Side-chain replacements in a minibinder against YjhB

The target was the ADP-ribose pyrophosphatase YjhB (NUDIX family) from Longispora.

Target sequence: MDHLTDPAHQLRVTGRAVLFHEGAVLLTASGPESDLWHLPGGGLDPGETAAAATVRELREETSLDVVLAELTFVRETSYPLAGGSHRHRIDVVFTATTSEPLTARLGPQPGHTTAVAWIGLESLAELDLRPPELAWLLPRLAAGEPVPRYLTDTETGHQTDQPEAGTR

Starting binder sequence: MSEKKKKAKRKILKSQLKLVKEAYRRYLKKGGGDEEDLEILLGQMADVMAVAKRLGIPPEEALKELKEVFKEVEEEEKK

Computed backbone of the complex, before any changes:
């Protein structure tokens, strides 16, 4: 765990969920003015698995109690930040269901989440999504088609801080 | 903002409005007295307003769309 506490190496693991309802997918957005949408979920608390964090974060962000089904993909991103630090991020993504999709709303402990919405799959290509691959991944997944199980960015070059959606 | 992005934002709002419609039908099916169904409906209406704000859709336009949804459902349920 020394790498997890080293300020020069910022490791973040998140658990995220994909929920479908009536041709829509549940997405969240963070911050007051951003049009950047992403899957609900967030970082692990000490001692949590990614699965446990996903269930907790869905309740906190969206008010939903969810049942996880399958791991669908893992996304890994690593990039340098201004000032010499690095950010390494692993998103563990599950499909999930809920018995109460109409009760989705901003949750009691939403963190940085400011919006929760069921977004029609036909509208995804028109949104700014993090990661942008969701625009084609989610319709395939909803249709029962194969999706890649491992996604990564190969990124070199200088970057300033990037806002993280759904931080915790 | 391009006209294409304005259309996409309107499509997103329409998705939320479908959920309000679903919630209102549920509320009316039980005779309009179930408090849990009312709370669900009010929550879905608030979500439409929150999504509209984030998308830059004027609140009076979002309210007009909500009123239209209510009229549509009421016409469906009318004898």
């Amino acid at each position: 765990m020394d790498h997890l506490t080293d300020p020069a190496h910022q490791l973040r693991v998140t658990g995220r969920a994909v929920l479908f309802h009536e041709g829509a997918v549940l997405l969240t957005a963070s911050g007051p003015e951003s049009d950047l949408w992403h899957l609900p979920g967030g970082g692990l608390d000490p001692g949590e698995t990614a699965a446990a964090a996903t269930v907790r974060e869905l309740r906190e962000e969206t008010s939903l109690d969810v049942v996880l089904a399958e791991l669908t993909f893992v996304r890994e991103t690593s990039y340098p930040l201004a000032g010499g630090s690095h950010r390494h991020r692993i998103d563990v993504v599950f499909t999930a269901t809920t018995s109460e999709p109409l009760t989705a709303r901003l949750g009691p402990q939403p963190g940085h989440t400011t919006a929760v919405a069921w977004i029609g799959l036909e509208s995804l290509a028109e949104l700014d999504l993090r990661p942008p691959e969701l625009a084609w991944l989610l319709p395939r997944l909803a249709a029962g088609e194969p999706v890649p199980r491992y996604l990564t960015d190969t990124e070199t070059g200088h970057q300033t801080d990037q806002p993280e959606a759904g931080t915790r | 903002m391009s006209e294409k992005k304005k259309k996409a934002k309107r499509k997103i709002l329409k998705s939320q409005l479908k959920l309000v419609k679903e919630a209102y039908r549920r509320y009316l099916k039980k005779g309009g007295g179930d408090e849990e169904d009312l709370e669900i409906l009010l929550g879905q209406m608030a979500d439409v307003m929150a999504v509209a704000k984030r998308l830059g859709i004027p609140p009076e336009e979002a309210l007009k769309e909500l009123k239209e949804v209510f009229k549509e459902v009421e016409e469906e349920e009318k004898k």

All complexes were modeled, and every binding outcome is a prediction drawn from them, not a measurement.

1. G43A added a methyl group in binder helix 2, where the glycine had no lasting contact with the target. Predicted affinity was lower than for the starting design, which remained the parent. The mutant could not be placed reliably on the target, and the contacts offered no explanation.

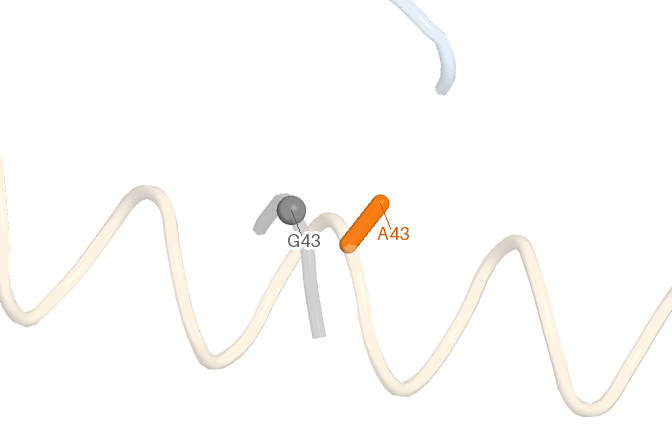
G43A, with no target residue near enough to draw; close-ups show old side chains gray, new ones orange and target residues blue. These views use one predicted model apiece and draw its polar contacts as dashes; the discussion ignores those that don't recur across predictions.

2. A8G/D47F replaced a helix 1 alanine lying against target E126 and a helix 2 aspartate that grazed target A104, R105 and L106. The pair was predicted to impair binding. No dependable binding mode emerged. Glycine may have loosened the helix, or phenylalanine may have been too bulky.

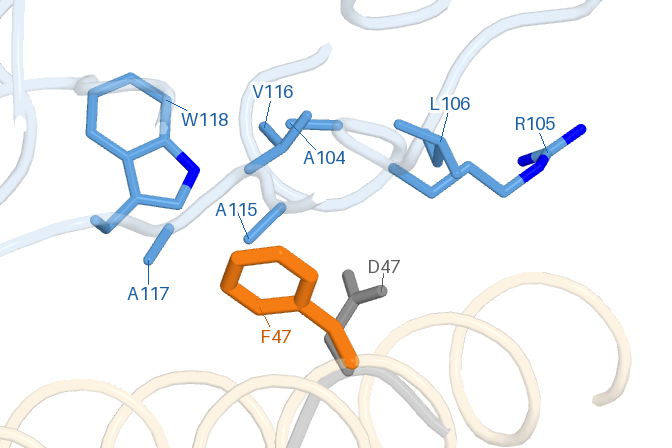
D47F laid onto the parent's pose, near target A104 to L106 and A115 to W118.

3. Q16E changed a helix 1 glutamine that rested on target A117 and hydrogen-bonded to the backbone of W118. Predicted affinity decreased sharply, and the binder's placement became uncertain. Glutamate has a similar shape but is charged and lacks the amide's hydrogen-bond donor, which this target strand probably needed.

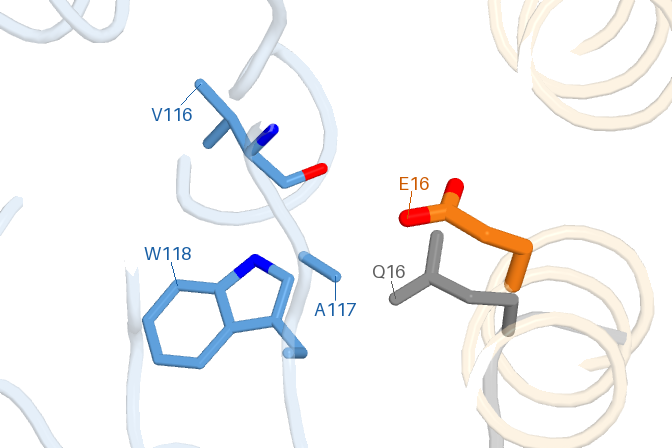
Q16E beside target V116, A117 and W118.

4. K4H replaced a lysine near the start of helix 1 that had no persistent target partner. Predicted binding was essentially unchanged, and the parent was kept. The histidine formed a hydrogen bond to target E126, a reminder that a new contact need not bring a net gain.

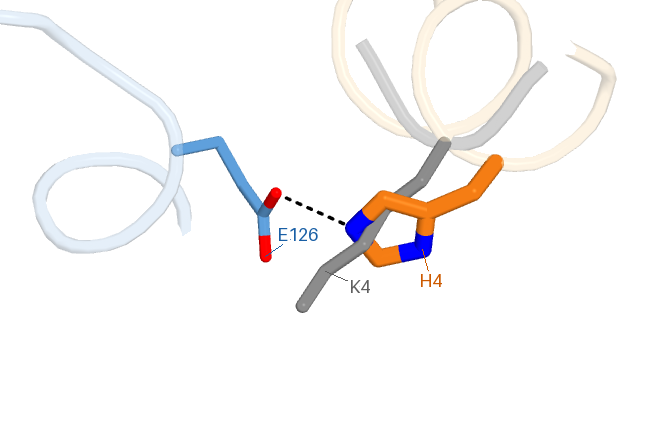
K4H beside target E126.

5. S15I put a branched hydrophobic residue in place of a helix 1 serine that hydrogen-bonded to the backbone of target G120. Predicted binding was weaker, with no well-defined complex. Isoleucine's side chain cannot hydrogen-bond, so it may have left the target backbone without a polar partner.

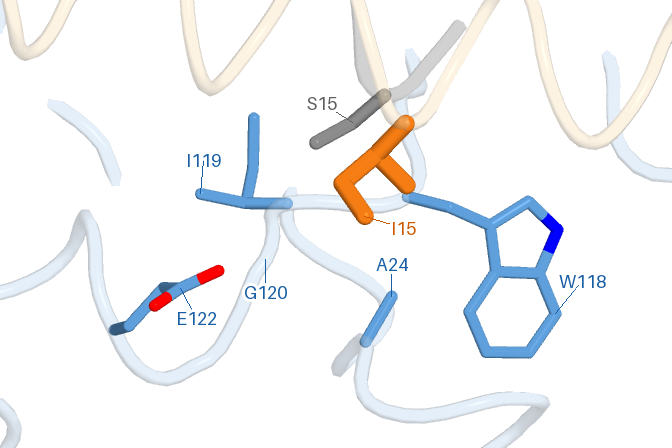
S15I among target A24, W118, I119, G120 and E122.

6. R26Q removed a positive charge in helix 1, where the arginine only brushed target E100 and L102. Predicted affinity was much lower, and the model gave no reliable placement. Such light contacts did not explain so large an effect, although longer-range attraction to E100 may have mattered.

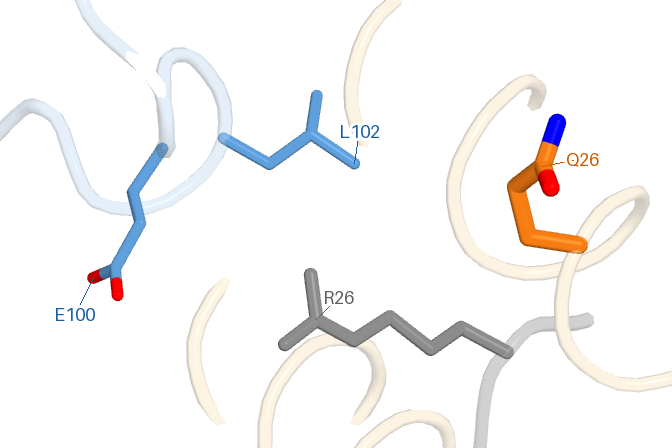
R26Q near target E100 and L102.

7. L19N/E22K altered neighboring turns of helix 1. Binder L19 had nestled against target L102 and W118, while binder E22 touched L102 and hydrogen-bonded to target H21. A large decrease in predicted affinity followed, without a convincing complex. Loss of hydrophobic contact was a plausible cause, but the charge reversal could also have contributed.

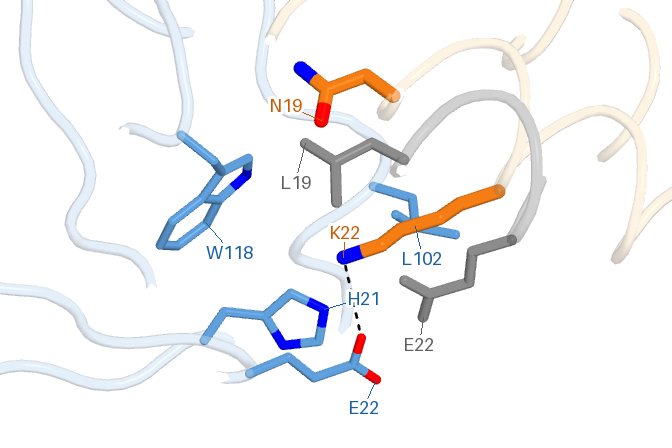
L19N/E22K with target H21, E22, L102 and W118.

8. S15N/R54I changed the serine bonded to target G120 together with an arginine in helix 2. That arginine had leaned on target A29, W37 and A115 and hydrogen-bonded to T114 and the backbones of G31 and S34. Predicted affinity increased greatly, and this mutant became the parent. N15 bonded to the backbone of target W118, and I54 sat against target A29, D35 and W37. Elsewhere, binder K4 gained a salt bridge to target E126 and binder I12 reached target I119, while the bond from binder E22 to target H21 disappeared. Asparagine may have suited the strand better, and isoleucine may have covered W37 without the cost of burying a charge, but neither replacement was tested alone.

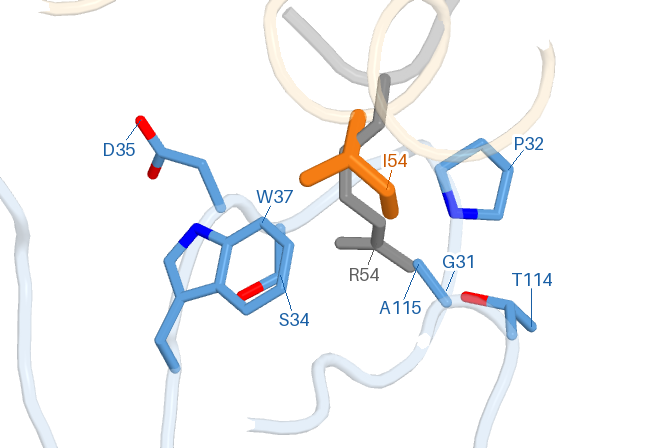
R54I with target G31, P32, S34, D35, W37, T114 and A115.

9. G43A was made in the new parent, where the glycine lightly touched target R105. Predicted binding was much stronger, so S15N/G43A/R54I became the parent. Binder A43 and I40 both settled against R105. Binder A8 also reached target S123 and Q16 bonded to the backbone of target V116, although the salt bridge from binder K9 to target D35 was lost. The methyl group probably filled a small gap and steadied the helix. The same replacement had lowered predicted affinity in the starting design, so its value depended on the surrounding sequence.

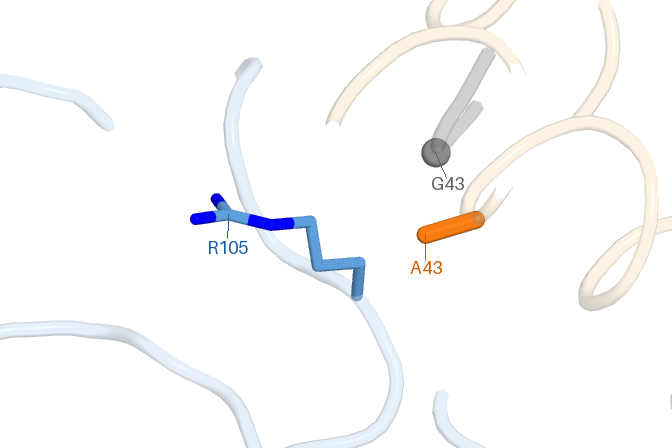
G43A beside target R105.

10. L19F/L55M replaced a helix 1 leucine lying on target L102, A104 and W118 and a helix 2 leucine lying on target W37. The combination was predicted to impair binding severely. F19 kept L102 and W118 but traded A104 for target H21, and M55 contacted target L127 instead of W37. Binder A8, I12 and Q16 lost their respective contacts with target S123, I119 and V116. The larger ring may have nudged helix 1 aside, though uncovering W37 could have mattered too.

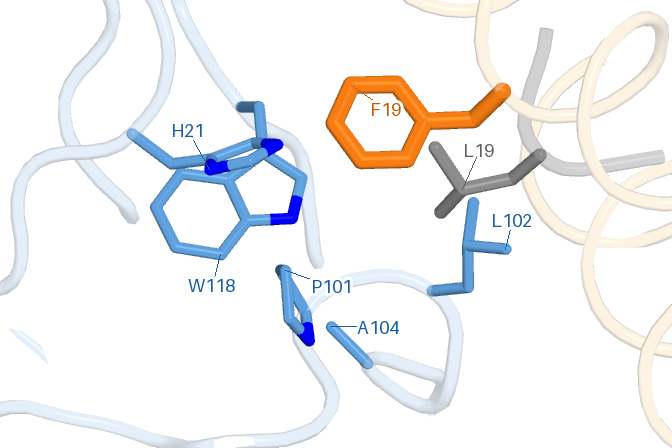
L19F among target H21, P101, L102, A104 and W118.

11. Q16F placed an aromatic ring where glutamine touched target A117 and hydrogen-bonded to the backbones of V116 and W118. Predicted affinity was far lower, and no trustworthy arrangement was found. Together with Q16E, this suggested that the site required the neutral amide, with neither charge nor hydrophobic bulk able to substitute.

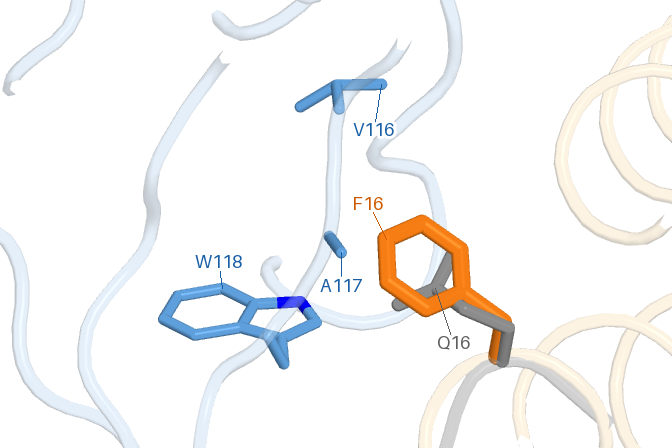
Q16F superimposed on the parent's pose, beside target V116, A117 and W118.

12. A8S/I12F changed helix 1 residues that fitted against target S123 and E126 (A8) and target I119 and L127 (I12). Predicted binding became much weaker, and the binder's position was unresolved. Phenylalanine may have overfilled the hydrophobic patch, or serine, which is more polar and less helix-favoring than alanine, may have disturbed the fit.

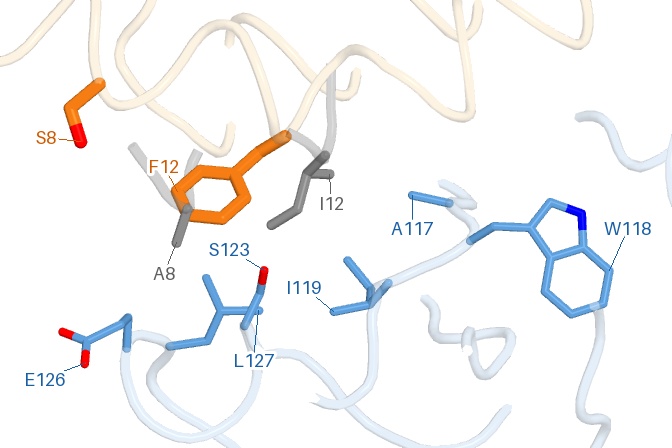
A8S/I12F laid onto the parent's pose, near target I119, S123, E126 and L127.

13. Q44E/I54V modified helix 2, where Q44 hydrogen-bonded to the backbones of target L102 and A104, and I54 contacted target G31, D35 and W37. Predicted affinity stayed about level, and the parent was retained. E44 lay against target R105, which binder A43 no longer did, while V54 touched target A29, D35 and W37. A new salt bridge from binder R26 to target E100, and contact between binder V51 and target A117, may have offset the lost hydrogen bonds.

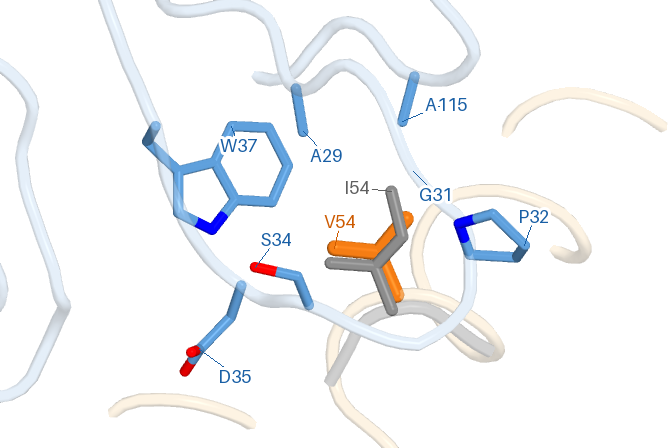
I54V with target A29, G31, D35, W37 and their neighbors.

14. K4Y exchanged the lysine resting on target E126 for an uncharged aromatic residue. Predicted affinity decreased steeply. The tyrosine scarcely reached E126, and binder contacts with target S123, V116 and R105 were lost at A8, Q16 and I40, despite new salt bridges elsewhere. Since histidine had been tolerated in the starting design, this position may have needed a polar partner for E126 more than lysine specifically.

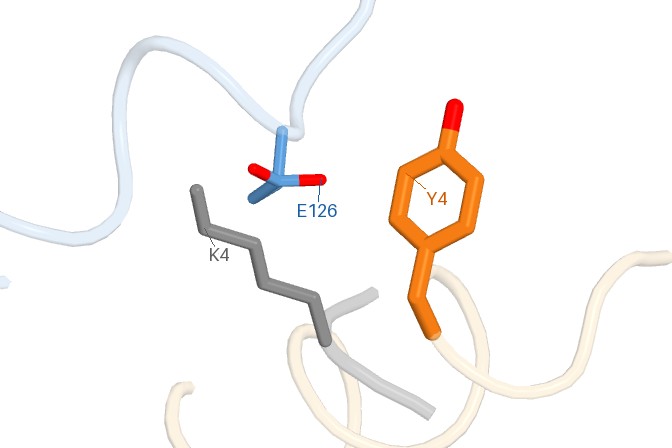
K4Y beside target E126.

15. K11A shortened a helix 1 lysine that formed a salt bridge with target E122. There was little change in predicted binding, and the replacement was not carried forward. The alanine only skimmed target S123, and helix 2 lost contact with target G31 and P32. The salt bridge probably contributed little, as is common when water competes for both charges.

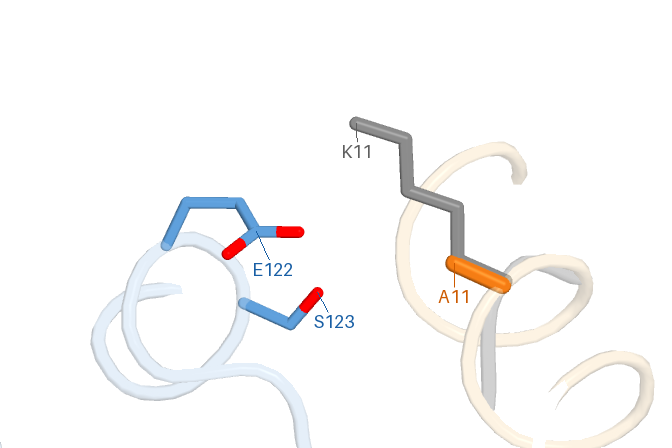
K11A near target E122 and S123.

16. A8Y introduced a large ring where alanine sat against target S123 and E126. The mutant's predicted affinity was much lower, and it had no clear docking position. Helix 1 probably approached the target helix too closely here to accommodate tyrosine.

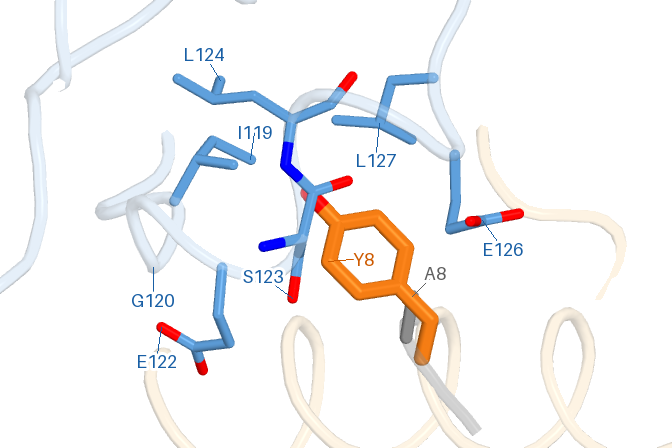
A8Y overlaid on the parent's pose, near target I119, S123, E126 and L127.

17. N15V replaced the asparagine that hydrogen-bonded to the backbone of target W118. It was predicted to impair binding greatly. The binder shifted, with V15 lying on target G120, binder I12 leaving target I119 and L127, and binder K18 forming a salt bridge with target E22. As with S15I, a branched nonpolar side chain seemed unable to stand in for a backbone hydrogen bond.

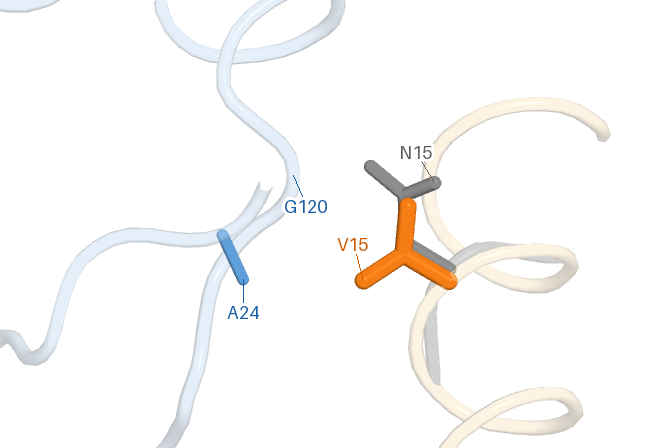
N15V with the parent laid onto the mutant's pose, near target A24 and G120.

18. L19K put a charged residue where leucine contacted target L102, A104 and W118. Predicted binding was far weaker, and the complex could not be modeled with confidence. Burying a charge in this nonpolar patch was probably costly. The mutants carrying L19N and L19F were also consistent with a preference for leucine, though each included another replacement.

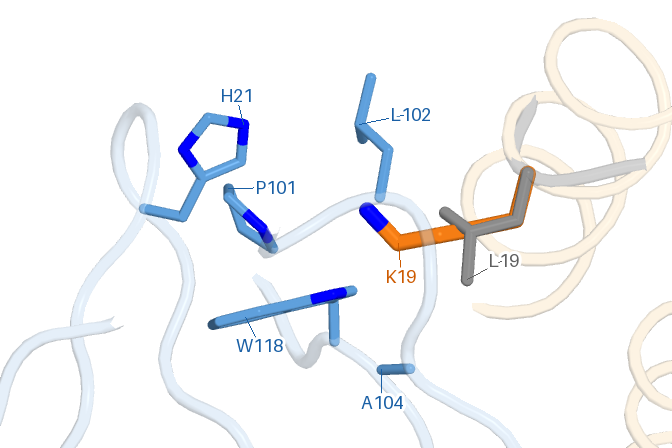
L19K laid onto the parent's pose, among target H21, P101, L102, A104 and W118.

The best design was S15N/G43A/R54I, with a confidently modeled interface and much higher predicted affinity than the starting binder.

Final binder sequence: MSEKKKKAKRKILKNQLKLVKEAYRRYLKKGGGDEEDLEILLAQMADVMAVAKILGIPPEEALKELKEVFKEVEEEEKK

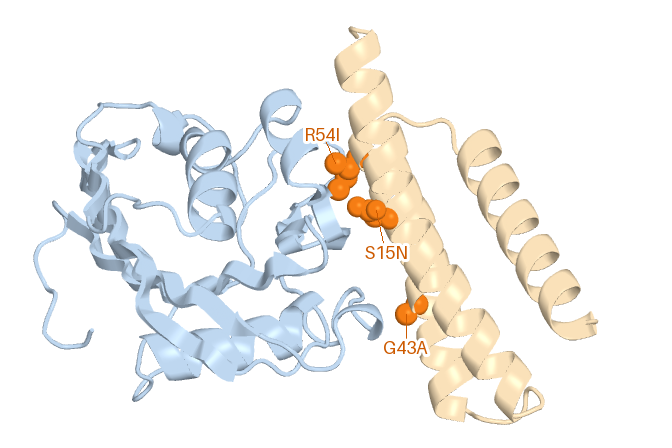
The whole final complex, with the target pale blue, the binder pale orange and the side chains from S15N/G43A/R54I as orange spheres.

The predictions favored a binder whose helix 1 offered neutral amides, N15 and Q16, to the target backbone at V116 and W118. Medium-sized aliphatic residues flanked them, I12 on target I119 and L127, and L19 on target L102, A104 and W118. Binder position 8 was best left as a small alanine, and position 4 as lysine or perhaps histidine, facing target E126. On helix 2, the predictions favored a branched aliphatic residue at position 54 and leucine at 55 against target W37. Alanine at 43, against target R105, helped only once N15 and I54 were present.

The replacements to avoid were nonpolar residues at binder position 15, a charge or ring at 16, a charge at 19, tyrosine at 4 or 8, and, for unclear reasons, glutamine at 26. Phenylalanine at 12, 19 or 47 was also suspect, though seen only in combinations. K11A and Q44E/I54V left predicted affinity about the same, so not every salt bridge or hydrogen bond in the model had to be preserved.